The target is a DUF2267 domain-containing protein from Actinomycetota.

Target sequence: MGVDPSVNTRLYPYLTSLGDKVVAACPGRTADVIAHAIRGALGLPSPDIADLSAAESIVHMIAEQFVIDVHGVTEEQFASLKNHFDEPQIVAMLFRMALTDGLGKLEKVA

Starting nanobody, numbered sequentially along the chain: QVQLVESGGGLVQAEGSLRLSCLVSGDPGQILIEGWYRQAPGKQREFVARIFAQGGINYADSVRGRFTISKDNSKKTLYLQMGSLQPEDTAVYYCRLSARRTYWGQGTQVTVSS

All structures and binding effects here are predictions from computer-modelled interfaces, not measurements.

What happens when the nanobody takes R50->T in CDR2 and R100->M in CDR3?

Result: The pair is predicted to be neutral, so the starting design remains the incumbent. T50 gives up arginine's hydrogen bonds to target E64 and Q65 and only grazes target I68. M100 loses a salt bridge to target D48 and a backbone bond to target H36, but keeps its backbone pairing with target I49. New contacts, including binder F52 against target E64, may compensate.

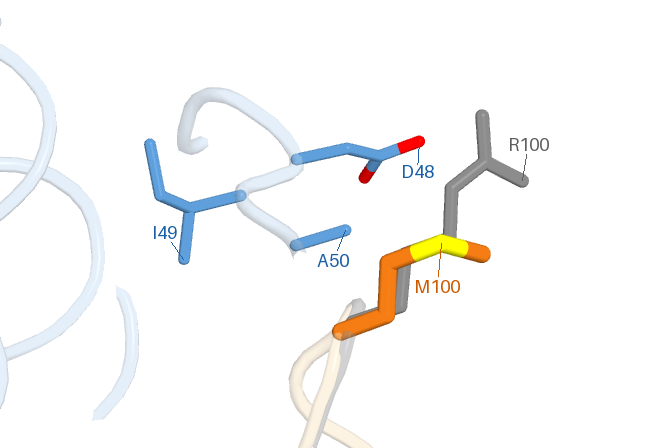
R100->M beside target D48, I49 and A50, with the old side chain gray, the new one orange and target residues blue. Here and below, any dashes link polar atoms that lie close in one sampled model; only those that persist from model to model count as bonds in the text.

How does the design fare with L32->Y in CDR1 and R96->S in CDR3?

Result: This candidate is predicted to bind far worse, and no reliable pose emerges. In the incumbent, L32 rests against target L52 and H60, while R96 lies on target A41 and forms a salt bridge with target E64. Tyrosine may be too bulky, and serine cannot replace the charge, but either edit could be responsible.

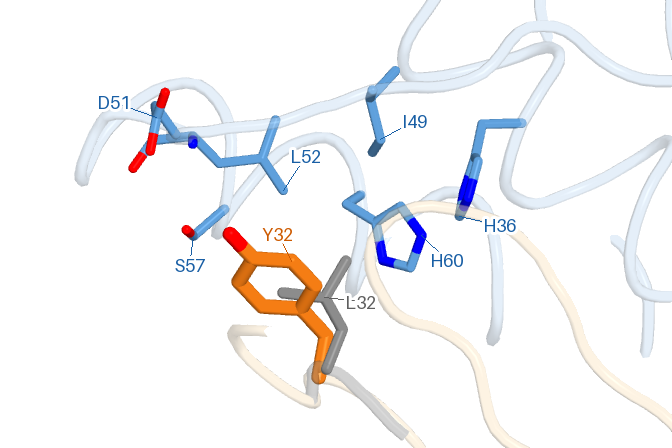
L32->Y laid onto the incumbent's pose, near target I49, L52 and H60.

What about R50->T together with G56->F, both in CDR2?

Result: The combination is computed to be favorable and becomes the incumbent. Glycine made no steady contact, whereas F56 packs on target M61, a flexible, nonpolar partner well suited to an aromatic ring. Binder Q54 also gains contacts with target M61 and the backbone of target S57. T50 again only brushes target I68, and binder R100 loses its salt bridge. This candidate alone cannot divide the credit between the edits.

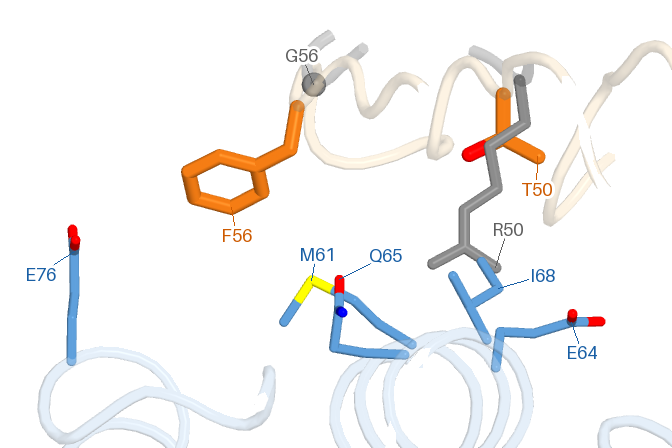
R50->T and G56->F with target M61, E64, Q65, I68 and E76.

What does F52->L do in CDR2?

Result: It is predicted to be strongly deleterious. Phenylalanine spans target M61 and E64, while leucine reaches only M61. Binder Q30 and Q54 also lose their hydrogen bonds to the target's backbone, suggesting that the broad ring helps seat the surrounding loops.

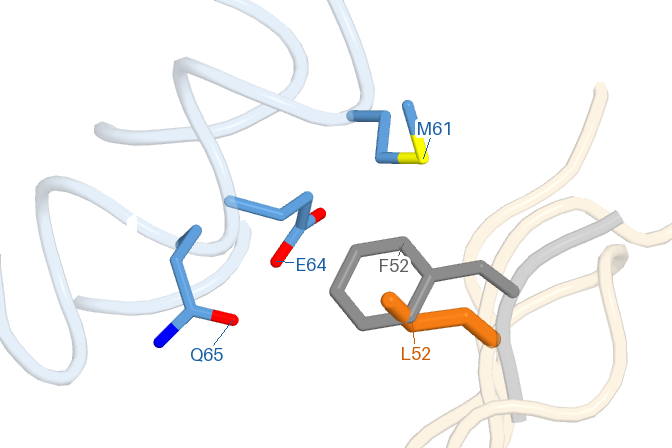
F52->L beside target M61, E64 and Q65.

How do T50->L and R100->K compare with the incumbent?

Result: They are predicted to be tolerated, without displacing it. L50 packs properly against target I68. K100 lies along target D48 and keeps the backbone pairing with target I49, but drops the bond to target H36. Either both edits matter little or their effects cancel.

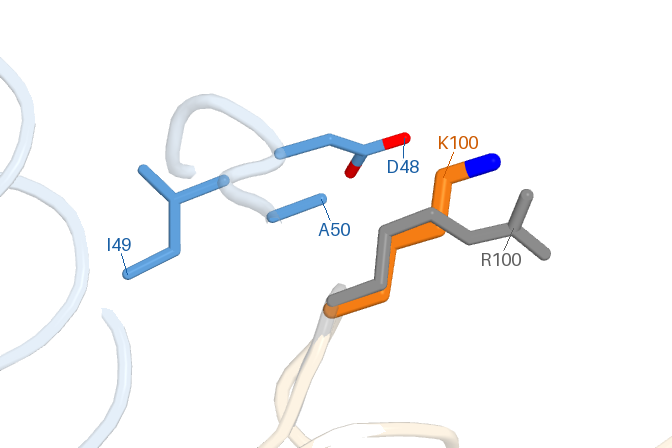
R100->K beside target D48, I49 and A50.

What follows from L32->V in CDR1 and R101->G in CDR3?

Result: The candidate is expected to be a much weaker binder. The shorter V32 still touches target H60 but no longer reaches target L52. G101 gives up a salt bridge and packing with target D48, and binder Q54 loses its bond to target S57. Both edits remove contacts, so neither can be singled out.

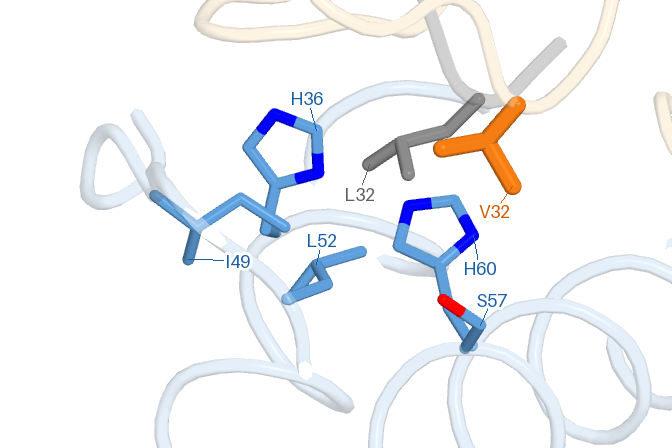
L32->V among target I49, L52 and H60.

And if L32->P is paired with F52->I?

Result: The computed effect is highly unfavorable, and the nanobody adopts a different pose. P32 has no steady contact where leucine touched target L52 and H60. Binder I52 sits on target S57 instead of M61 and E64. Proline may distort CDR1, and isoleucine lacks the ring's flat surface, but their effects cannot be separated.

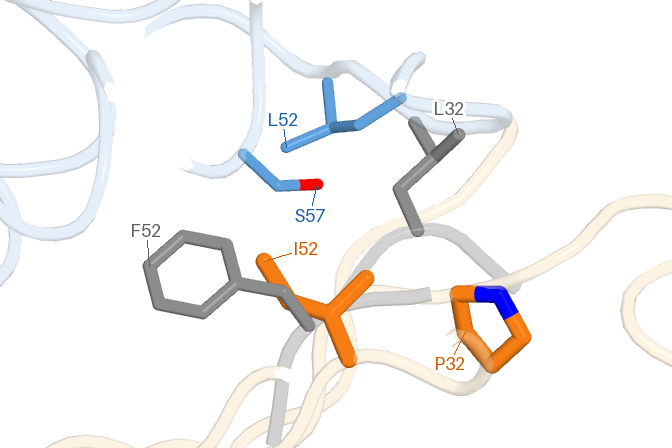
F52->I and L32->P near target L52 and S57, with the old binder laid onto the new pose.

What is the effect of I33->K in CDR1 with R100->F in CDR3?

Result: Predicted binding is far worse, with no trustworthy pose. I33 had packed on target E64, and R100 had made backbone bonds to target H36 and I49. Lysine might seem a natural partner for glutamate, but its length could crowd this spot. The new ring at binder position 100 could equally be at fault.

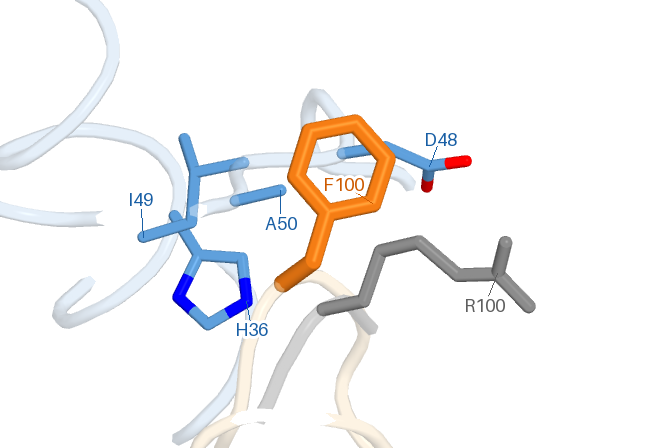
R100->F laid onto the incumbent's pose, near target H36, D48, I49 and A50.

How does Q54->I play out in CDR2?

Result: The candidate is predicted to bind worse. Isoleucine preserves the packing on target M61 but cannot make glutamine's hydrogen bond to the backbone of target S57. That polar tip appears to be worth more than extra hydrophobicity.

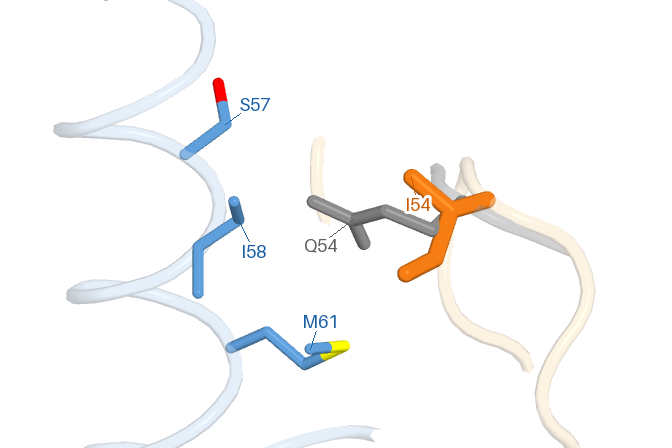
Q54->I beside target S57, I58 and M61.

What comes of A99->I in CDR3?

Result: The edit is predicted to be severely damaging, and the complex cannot be modelled with confidence. A99 bonds to target H36 through its backbone, which isoleucine could also do, so the contacts do not explain the loss. A branched side chain may disturb the loop's shape.

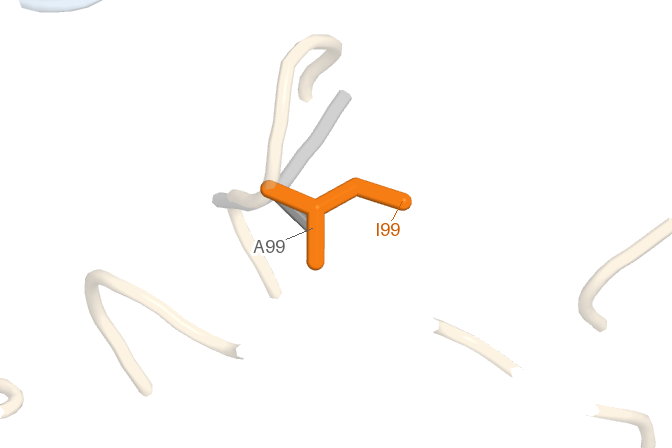
A99->I laid onto the incumbent's pose, with no target residue close enough to draw.

What does I33->S change in CDR1?

Result: It is predicted to be beneficial, and this candidate takes over as incumbent. Isoleucine only packed against target E64, whereas serine hydrogen-bonds to it. A small hydroxyl probably suits the charged carboxylate better than a hydrocarbon does. Binder R100 also regains packing on target D48.

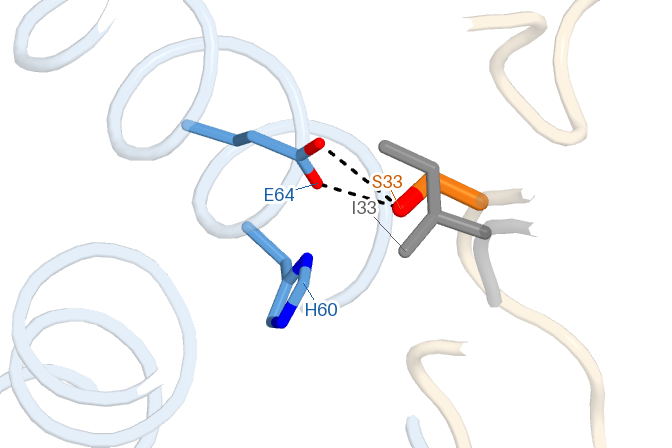
I33->S beside target H60 and E64.

How does the incumbent respond to S33->W and, in CDR3, T102->S?

Result: The pair is computed to be very unfavorable, leaving no dependable pose. Tryptophan replaces the small hydrogen-bond partner of target E64 with a large ring, while serine removes a methyl group from the residue resting on target G40. Crowding at binder position 33 is plausible, though untested on its own.

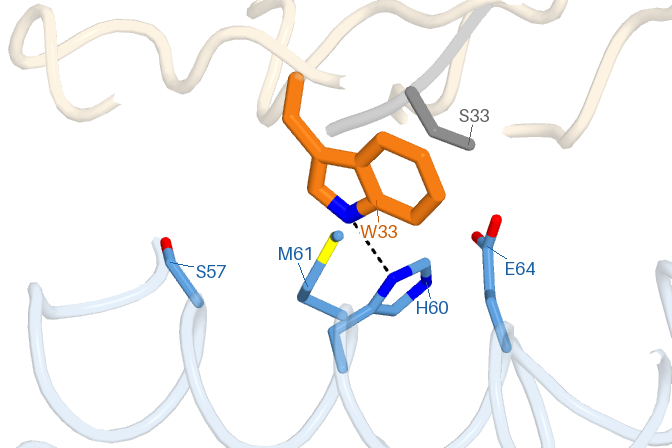
S33->W with target S57, H60, M61 and E64.

What happens with T50->R, which restores the starting residue?

Result: A weaker binder is expected. Threonine scarcely touches the target, while arginine makes a salt bridge with target E64 and a hydrogen bond to target Q65. However, binder F52 loses its packing on that same Q65. Arginine may compete with the ring for space, and its exposed polar bonds may not repay the cost.

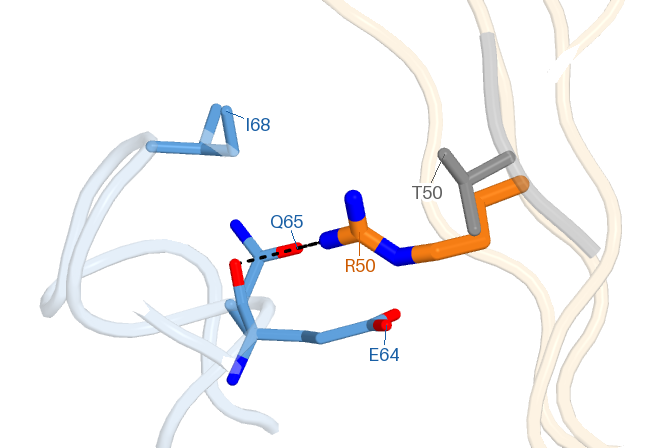
T50->R beside target E64, Q65 and I68.

Where does F52->D lead?

Result: This edit is predicted to be highly deleterious. The ring covered target M61, E64 and Q65, but aspartate hardly reaches M61 and brings a negative charge near E64. Binder Q30 and Q54 lose contacts too. As with leucine, the likely problem is the missing aromatic surface.

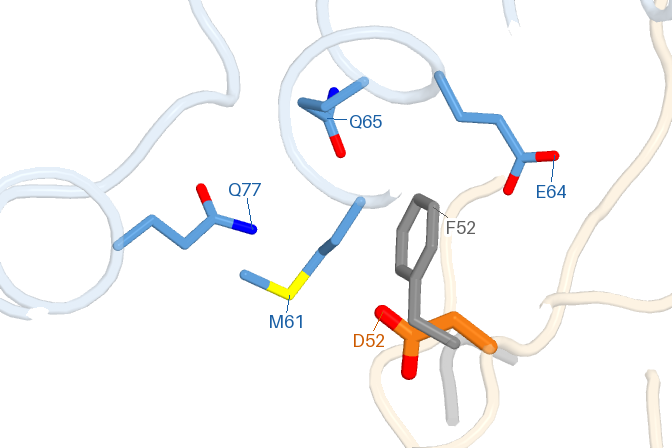
F52->D with target M61, E64, Q65 and Q77.

What does R100->M do by itself?

Result: It is predicted to be neutral, and the incumbent stays. Methionine loses the packing on target D48 but retains the backbone bonds to target H36 and I49. This position seems to contribute more through its main chain than its charge.

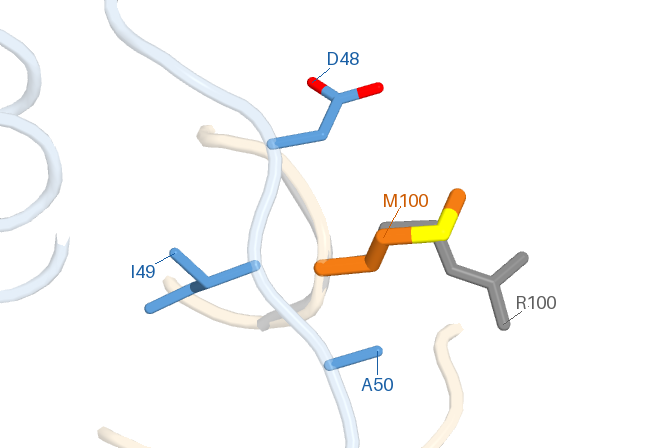
R100->M beside target D48, I49 and A50.

How does N58->H fare in CDR2?

Result: The edit is predicted to be advantageous and is carried forward. Asparagine packed on and hydrogen-bonded to target Q65. Histidine packs across target Q65, I68 and D69, and hydrogen-bonds to D69 instead. Its broader, still polar ring apparently outweighs a new like-charge approach between binder D61 and target D69.

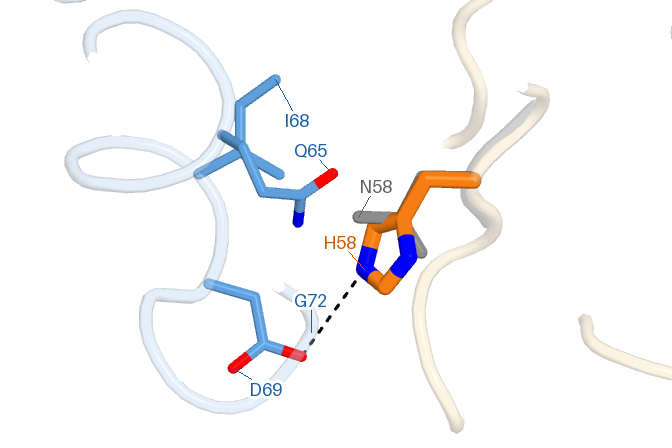
N58->H with target Q65, I68, D69 and G72.

The best design overall carries I33->S, R50->T, G56->F and N58->H, and is predicted to bind far better than the start, with a confidently modelled interface.

Final nanobody: QVQLVESGGGLVQAEGSLRLSCLVSGDPGQILSEGWYRQAPGKQREFVATIFAQGFIHYADSVRGRFTISKDNSKKTLYLQMGSLQPEDTAVYYCRLSARRTYWGQGTQVTVSS

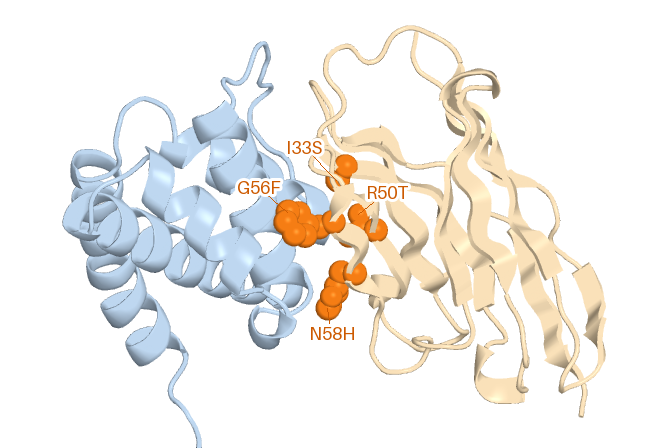
The whole final complex, with the target pale blue, the binder pale orange and side chains that differ from the start as orange spheres.

The predictions favor rings along the target's surface from M61 to D69: binder F52 over M61, E64 and Q65, F56 beside it on M61, and H58 reaching D69, with framework F47 on target I68. They also favor well-fitted hydrogen bonds, from binder S33 to target E64 and from binder Q54 to the backbone of target S57. At binder position 50, threonine is preferred to arginine, and leucine appears acceptable.

In CDR3, the models favor keeping A99 small and preserving the backbone bonds to target H36 and I49, while position 100 accepts methionine. Binder L32 against target L52 and H60, R96 paired with target E64, R101 paired with target D48, and T102 on target G40 are safest retained, although each was changed only alongside another edit. The predictions most clearly discourage removing the ring at binder position 52, branching at 99 and losing the polar tip at 54, with a more tentative warning against large side chains at 33.